# Changing a nanobody against a bacterial plasmid stabilization protein

The starting design is a 115-residue nanobody that rests all three CDR loops against the strands and a neighbouring loop of its target, a bacterial plasmid stabilization protein.

Target: MNIVLHKDFIKAYKKLRSAQREKFKERRNLFLENPFHPILHNHSLQGRFYGYRSINVAGDLRVIYKMISEDTCLFVTIDTHSNLYQ

Starting design: QVQLVESGGALVQPGGSLRLSCAASGFTRRYSVLRWYRQAPGKEREWVAGMDLGNGRTSYEDSVKGRFTISRDDARNTVYLQMNSLKPEDTAVYYCNVVLREDYWGQGTQVTVSS

Predicted starting complex, target first:
Amino acid sequence: MNIVLHKDFIKAYKKLRSAQREKFKERRNLFLENPFHPILHNHSLQGRFYGYRSINVAGDLRVIYKMISEDTCLFVTIDTHSNLYQ
Amino acid sequence: QVQLVESGGALVQPGGSLRLSCAASGFTRRYSVLRWYRQAPGKEREWVAGMDLGNGRTSYEDSVKGRFTISRDDARNTVYLQMNSLKPEDTAVYYCNVVLREDYWGQGTQVTVSS
């Protein structure tokens, strides 16, 4: 499983606090081991995020992603649930 | 190379119907969701509908549900948006969109609903 980062993800990631970045790295490593580990709450999205999936990082912080091939996923953005659904 | 070209926009009367086409090629369809967006003058671009090109499942924004239908012709690499019971509020430029490693947009097609 390979992860590539969308420019929007990189931009959002740079705005995170240090603790949030460390938690992301932990959850990213868990995702690479088992993308459907229960703590990730991996689920498909609807509405304007139709075709994407969400995984939980910490509290209300989410990563939005999609598969772009059999072995590669694209991390599209990282943000709080409230900001994603404004 | 990804190519998205919308067509079929026209002037129609309220209550009328129109079918838009998105000629969509140059990408692996199994991992793609083709989306229709629209943008009215002075407004932000808004999501209208989407089709997962891998499994054919569709989703619609609430205000168009029951009036708009996505379909496709895989032999022609074309996705359609059938728009029925058109309202003046549906007036906009309509775009098709695919997100792969990059975001891809067509140039848009104008739909005008006016008496």

Numbering is sequential along each chain and follows no antibody scheme. The binder's Tyr31 lies along target residues Lys66 to Glu70, while its Val33, Arg35, Trp47, Arg57 and Ser59 meet the target loop from Gly47 to Tyr52. In CDR3, Asp103 hydrogen-bonds to target His6 but sits near the like-charged target Asp8.

All structures here are predicted, and the binding outcomes are computed from them, not measured.

## Threonine 58 to serine

Problem: Binder Thr58, in CDR2, only grazes target Tyr50. Does removing its methyl group matter?

Solution: The design ranks higher and becomes the working design. Ser58 also just grazes target Tyr50, so the contacts do not explain the gain.

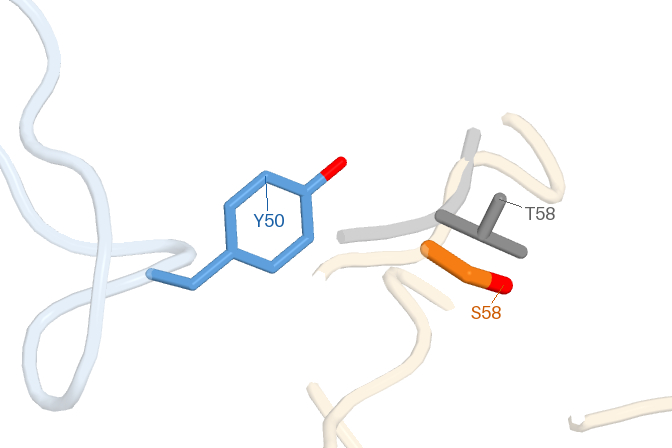
Threonine 58 (gray) to serine (orange), beside target Tyr50 (blue). These views use one predicted model apiece and draw its polar contacts as dashes; some don't hold up in repeat predictions, and the text doesn't count them.

## Valine 99 to glycine, glutamate 102 to threonine

Problem: In CDR3, binder Val99 hydrogen-bonds through its backbone to target Lys66, and binder Glu102 has no lasting contact. What happens when both shrink?

Solution: Computed binding goes up sharply, and both changes join Ser58 in the working design. The pose shifts. Gly99 makes no steady contact, while Thr102 hydrogen-bonds to target Asp8 through both backbone and side chain. Binder Tyr31 trades its contacts with target Lys66, Met67 and Ser69 for target Leu74.

Offering a hydroxyl in place of an acid probably suits target Asp8, and glycine may let the loop settle, but neither change is tested alone.

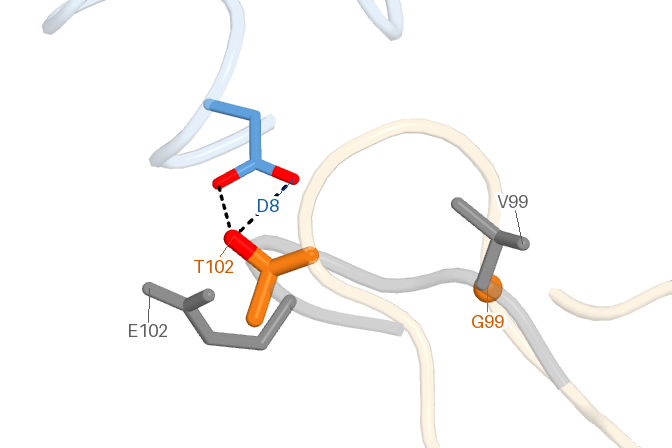
Valine 99 to glycine and glutamate 102 to threonine, with target Asp8 and the old binder laid onto the new pose.

## Arginine 101 to tyrosine

Problem: Binder Arg101 now lies against target Asp8 and Thr77 and forms a salt bridge with target Asp79. How does an aromatic ring compare?

Solution: It ranks far lower. Tyr101 touches target Thr77 and Leu84 and hydrogen-bonds to target Asp79, while binder Thr102 loses its backbone bond to target Asp8. A neutral ring is probably a poor substitute for positive charge between these acids.

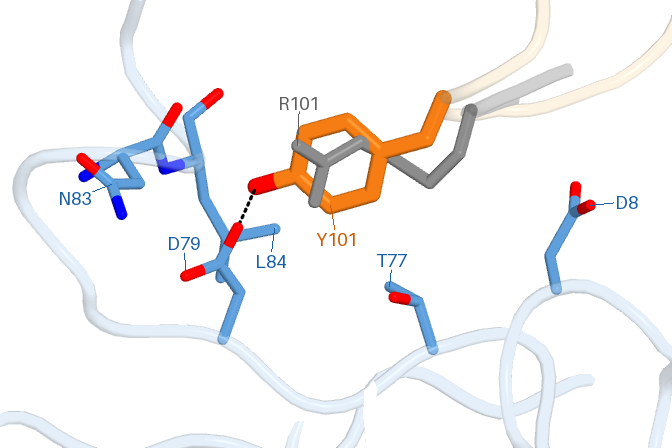
Arginine 101 to tyrosine, among target Asp8, Thr77, Asp79 and Leu84.

## Tyrosine 31 to arginine

Problem: Binder Tyr31, in CDR1, rests on target Ile68 and Leu74. What does a charged side chain do here?

Solution: The design is predicted to bind far worse, and no reliable pose emerges. These hydrophobic strand residues likely offer nothing to repay the cost of burying a charge.

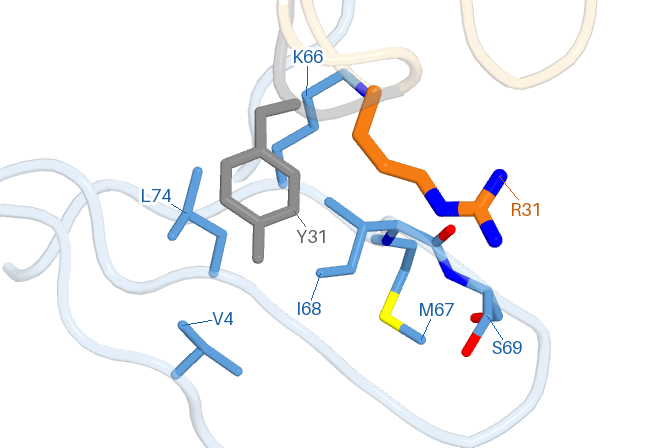
Tyrosine 31 to arginine, laid onto the earlier pose near target Ile68 and Leu74.

## Valine 33 to alanine, arginine 101 to lysine

Problem: Binder Val33 contacts target Gly51, Tyr52 and Lys66, while binder Arg101 meets target Asp8, Thr77 and Asp79. How do smaller relatives fare?

Solution: Computed binding goes down. Ala33 retains only target Tyr52, adding a backbone hydrogen bond to it. Lys101 keeps the salt bridge but loses target Thr77. Thinner packing at either position could be responsible.

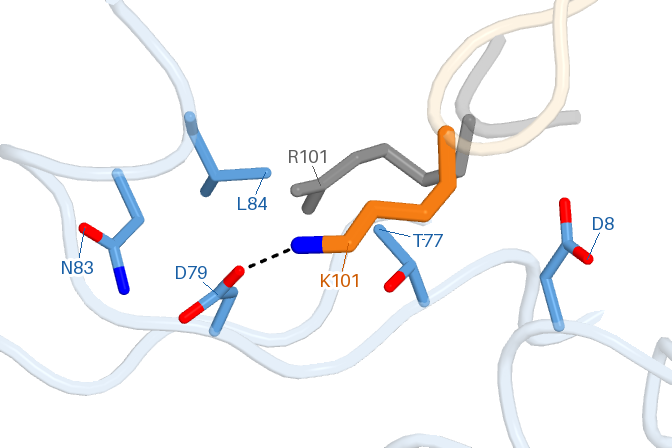
Arginine 101 to lysine, with target Asp8, Thr77 and Asp79.

## Serine 32 to leucine, serine 59 to threonine

Problem: Binder Ser32 brushes target Lys66, and binder Ser59 sits against target Tyr50. What follows from enlarging both?

Solution: The pair ranks far lower. Both residues keep similar contacts, but binder Ser58 loses the backbone hydrogen bond it makes to target Tyr50 in the working design. Added bulk may nudge CDR2, though the contacts hardly explain so large a drop.

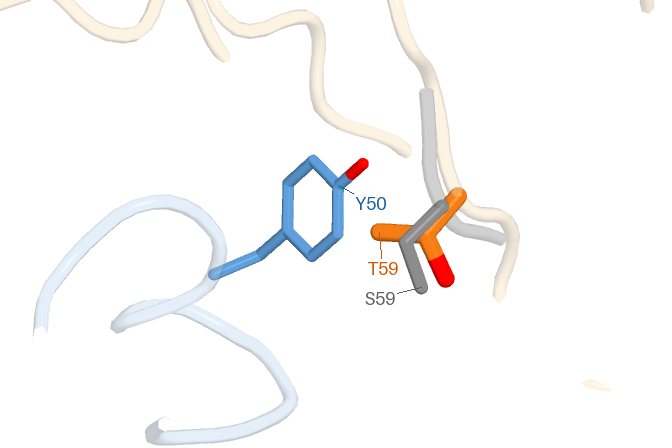
Serine 59 to threonine, beside target Tyr50.

## Arginine 101 to glutamate

Problem: Binder Arg101 pairs with target Asp79 and touches target Asp8 and Thr77. What if its charge is reversed?

Solution: Computed binding goes down steeply, leaving no dependable pose. Glutamate cannot form that salt bridge and is probably repelled by both aspartates.

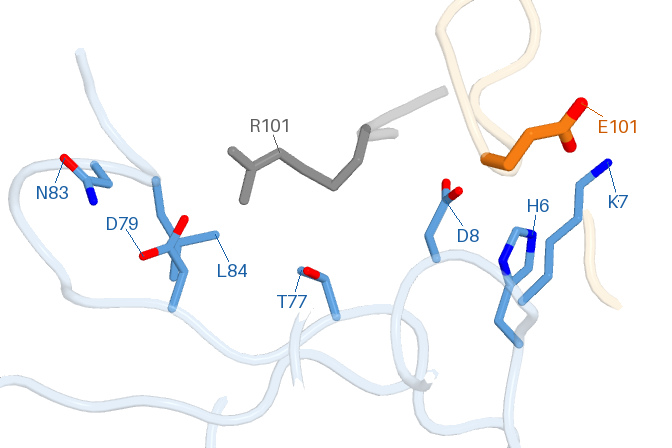
Arginine 101 to glutamate, laid onto the earlier pose near target Asp8 and Asp79.

## Tyrosine 31 to tryptophan, glycine 50 to isoleucine

Problem: Binder Tyr31 covers target Ile68 and Leu74, while binder Gly50 scarcely reaches target Tyr50. What does more hydrophobic surface bring?

Solution: This design is predicted to bind much worse. Trp31 adds target Val4, and Ile50 presses against target Arg48 and Tyr50. However, binder Val33 loses target Gly51, and binder Arg101 loses its packing with target Asp8 and Thr77. Either larger residue may gain local contact by displacing the rest of the interface.

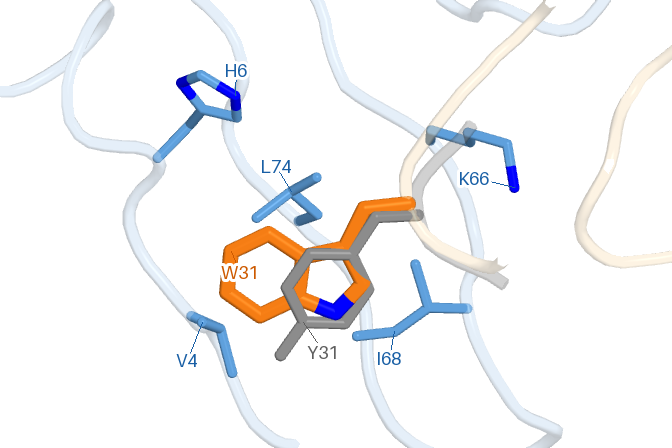
Tyrosine 31 to tryptophan, with target Val4, Ile68 and Leu74.

## Tyrosine 31 to phenylalanine, arginine 101 to glutamate

Problem: Binder Tyr31, against target Ile68 and Leu74, sheds its hydroxyl, and binder Arg101, paired with target Asp79, becomes acidic. Where does the combination rank?

Solution: It ranks far lower and cannot be placed with confidence. Glutamate 101 does the same alone, so this says little about phenylalanine.

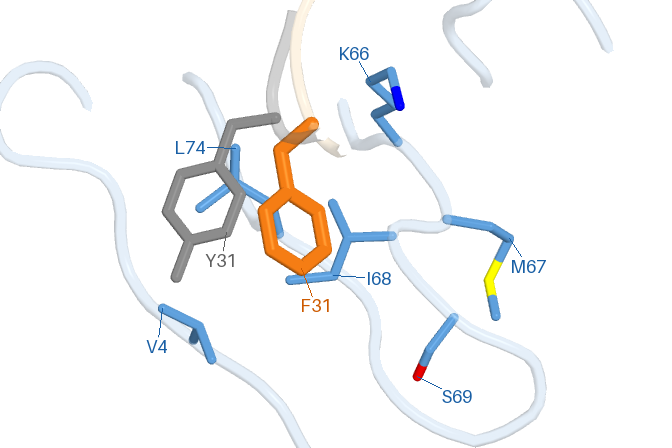
Tyrosine 31 to phenylalanine, laid onto the earlier pose near target Ile68 and Leu74.

## Arginine 30 to serine

Problem: Binder Arg30 leans on target Ile68 and hydrogen-bonds to that residue's backbone, while its own backbone bonds to target Lys66. How much does the long side chain matter?

Solution: Computed binding is about the same, and the working design keeps arginine. Ser30 loses target Ile68 but preserves the backbone bond, and binder Val33 and Arg35 gain contacts with the target loop. The arginine side chain appears dispensable, or those gains offset its loss.

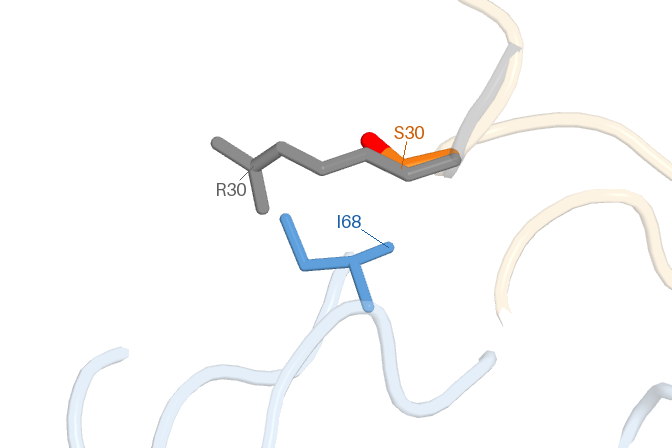
Arginine 30 to serine, beside target Ile68.

## Arginine 30 to glutamate, aspartate 52 to asparagine

Problem: Binder Arg30 contacts target Lys66 and Ile68, and binder Asp52 forms a salt bridge with the same lysine. What comes of altering both charges?

Solution: The design ranks much lower, with no trustworthy pose. Since position 30 tolerates serine, neutralizing Asp52 is a plausible cause, but an acid at position 30 could also be harmful.

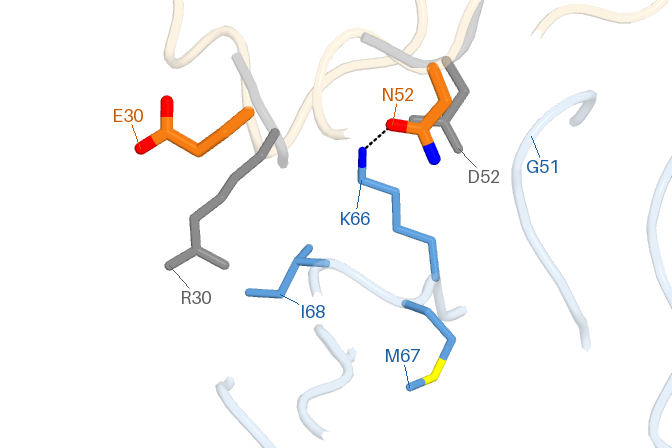
Arginine 30 to glutamate and aspartate 52 to asparagine, with target Lys66 and Ile68.

## Arginine 35 to lysine

Problem: Binder Arg35 lies against target Arg48. How does a different positive side chain perform?

Solution: The ranking is essentially unchanged, and Arg35 stays. Lys35 only skims target Arg48, suggesting that close packing between the arginines contributes little.

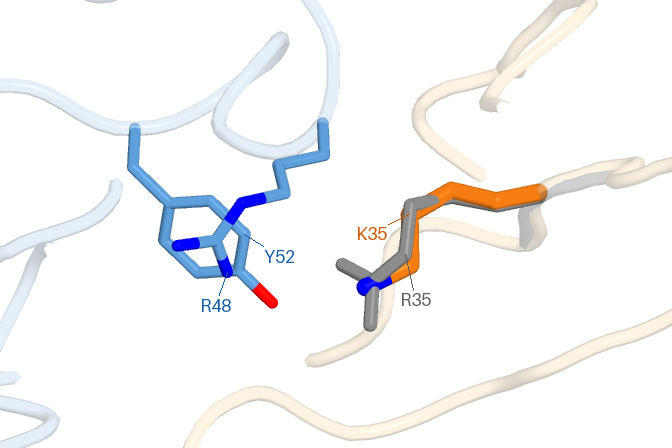
Arginine 35 to lysine, with target Arg48 and Tyr52.

## Arginine 35 to glutamine, arginine 57 to tyrosine

Problem: Binder Arg35 touches target Arg48, and binder Arg57 now barely reaches target Tyr50. What if both become neutral?

Solution: Computed binding goes far down. Gln35 hydrogen-bonds to the backbone of target Arg48, and Tyr57 stays peripheral. In CDR3, Leu100 loses its packing with target Val76, as does Arg101 with target Asp8 and Thr77. Either change may tilt the binder and loosen CDR3.

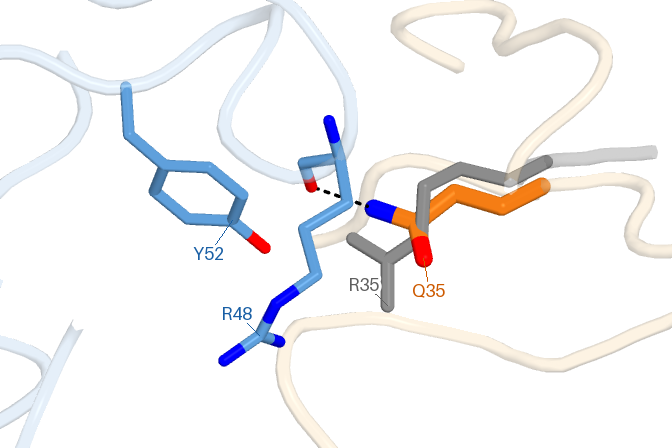
Arginine 35 to glutamine, with target Arg48 and Tyr52.

## Glycine 54 to lysine

Problem: Binder Gly54, in CDR2, makes glancing contact with target Lys66. What does adding a long, basic side chain do?

Solution: The design is predicted to bind far worse, and its placement is uncertain. The new lysine may repel target Lys66, or the loop may need glycine's backbone freedom.

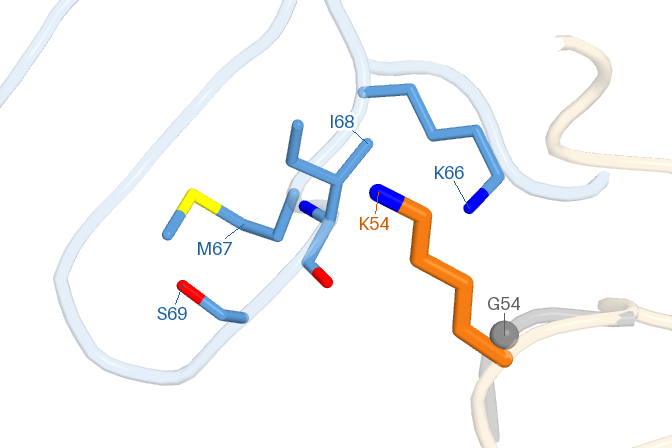
Glycine 54 to lysine, laid onto the earlier pose near target Lys66.

## Tyrosine 31 to histidine, arginine 101 to glutamate

Problem: Binder Tyr31 sits on target Ile68 and Leu74, and binder Arg101 spans target Asp8, Thr77 and Asp79. How do a smaller ring and an acid fare together?

Solution: They rank far lower. His31 keeps the hydrophobic contacts, but Glu101 brings negative charge close to target Asp8, and binder Thr102 loses its backbone bond there. Repulsion is the likely cause, given the result for glutamate alone.

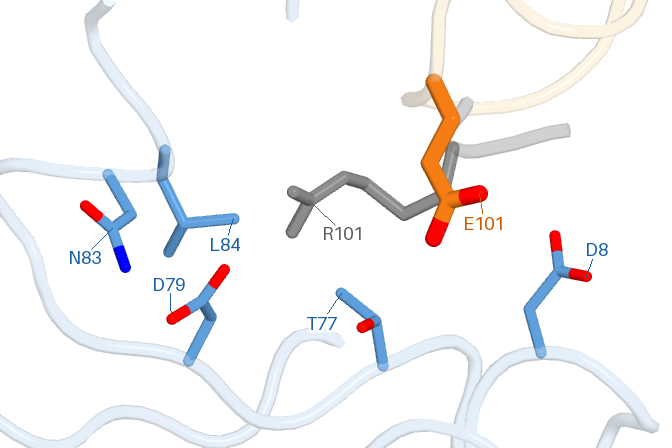
Arginine 101 to glutamate, among target Asp8, Thr77 and Asp79.

## Tyrosine 31 to serine, threonine 102 to arginine

Problem: Binder Tyr31 contacts target Ile68 and Leu74, and binder Thr102 hydrogen-bonds to target Asp8. What happens when the first shrinks and the second turns positive?

Solution: Computed binding goes down heavily. Ser31 hardly reaches the hydrophobic patch. Arg102 might be expected to pair with target Asp8, but it lands near the like-charged target Arg48. Lost packing and repulsion may both contribute.

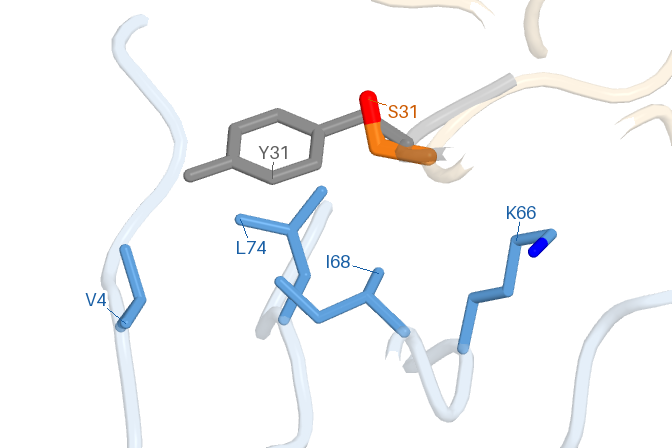
Tyrosine 31 to serine, with target Lys66, Ile68 and Leu74.

## Arginine 35 to serine, serine 58 to threonine

Problem: Binder Arg35 rests on target Arg48, and binder Ser58 bonds through its backbone to target Tyr50. What results from shortening one and restoring threonine at the other?

Solution: The design ranks far lower. Ser35 has no stable contact, Thr58 loses the hydrogen bond, and binder Leu100 and Arg101 lose packing. The design containing Gln35 loosens CDR3 in the same way, hinting that a long, positive residue 35 helps hold the pose, although neither design isolates that effect.

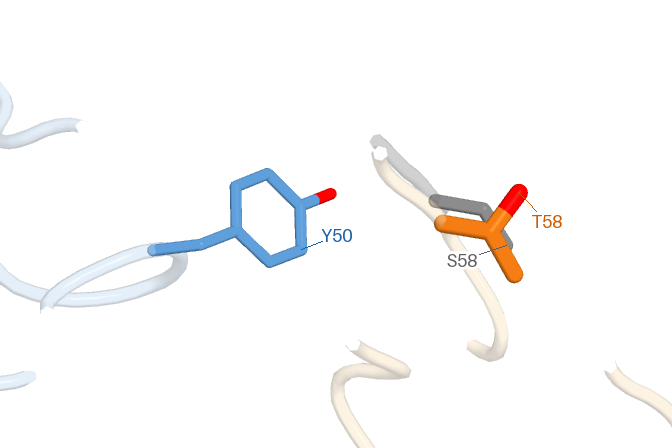
Serine 58 to threonine, beside target Tyr50.

## What this target wants from a binder

The best design carries threonine 58 to serine, valine 99 to glycine and glutamate 102 to threonine. It is predicted to bind far better than the start, with a confidently modelled interface.

Final design: QVQLVESGGALVQPGGSLRLSCAASGFTRRYSVLRWYRQAPGKEREWVAGMDLGNGRSSYEDSVKGRFTISRDDARNTVYLQMNSLKPEDTAVYYCNVGLRTDYWGQGTQVTVSS

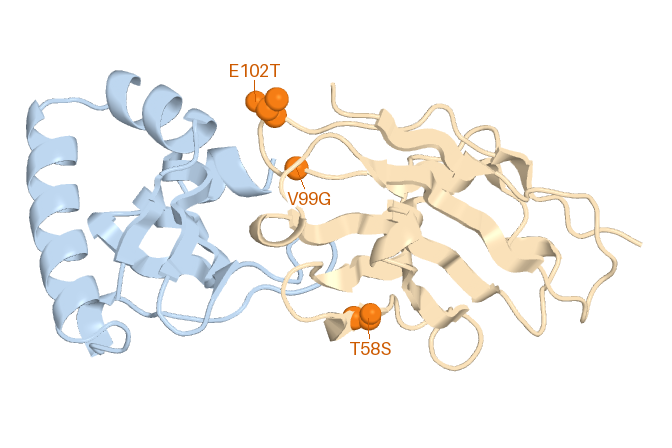
The final complex, with the target pale blue, the binder pale orange and side chains that differ from the start as orange spheres.

The predictions favor a CDR3 that complements the target's acids: Arg101 for target Asp79 and, introduced together with Gly99, a small hydrogen-bonding Thr102 for target Asp8. They also favor hydrophobic cover for the strands, with the ring of binder Tyr31 on target Ile68 and Leu74. Binder Leu100, which is never varied, nestles among target Phe49, Tyr52, Ile64 and Val76.

Elsewhere, the favored binder offers acidic Asp52 to target Lys66, keeps Gly54, and meets the target loop with nonpolar Val33 and Trp47 and small Ser58 and Ser59. Its position 30 tolerates serine, and position 35 tolerates lysine.

The predictions disfavor glutamate or tyrosine at binder position 101, arginine at 31 and lysine at 54. Paired changes also caution against adding bulk beside target Tyr50 or removing the charge at binder position 35, since new local contacts can come at the expense of established ones.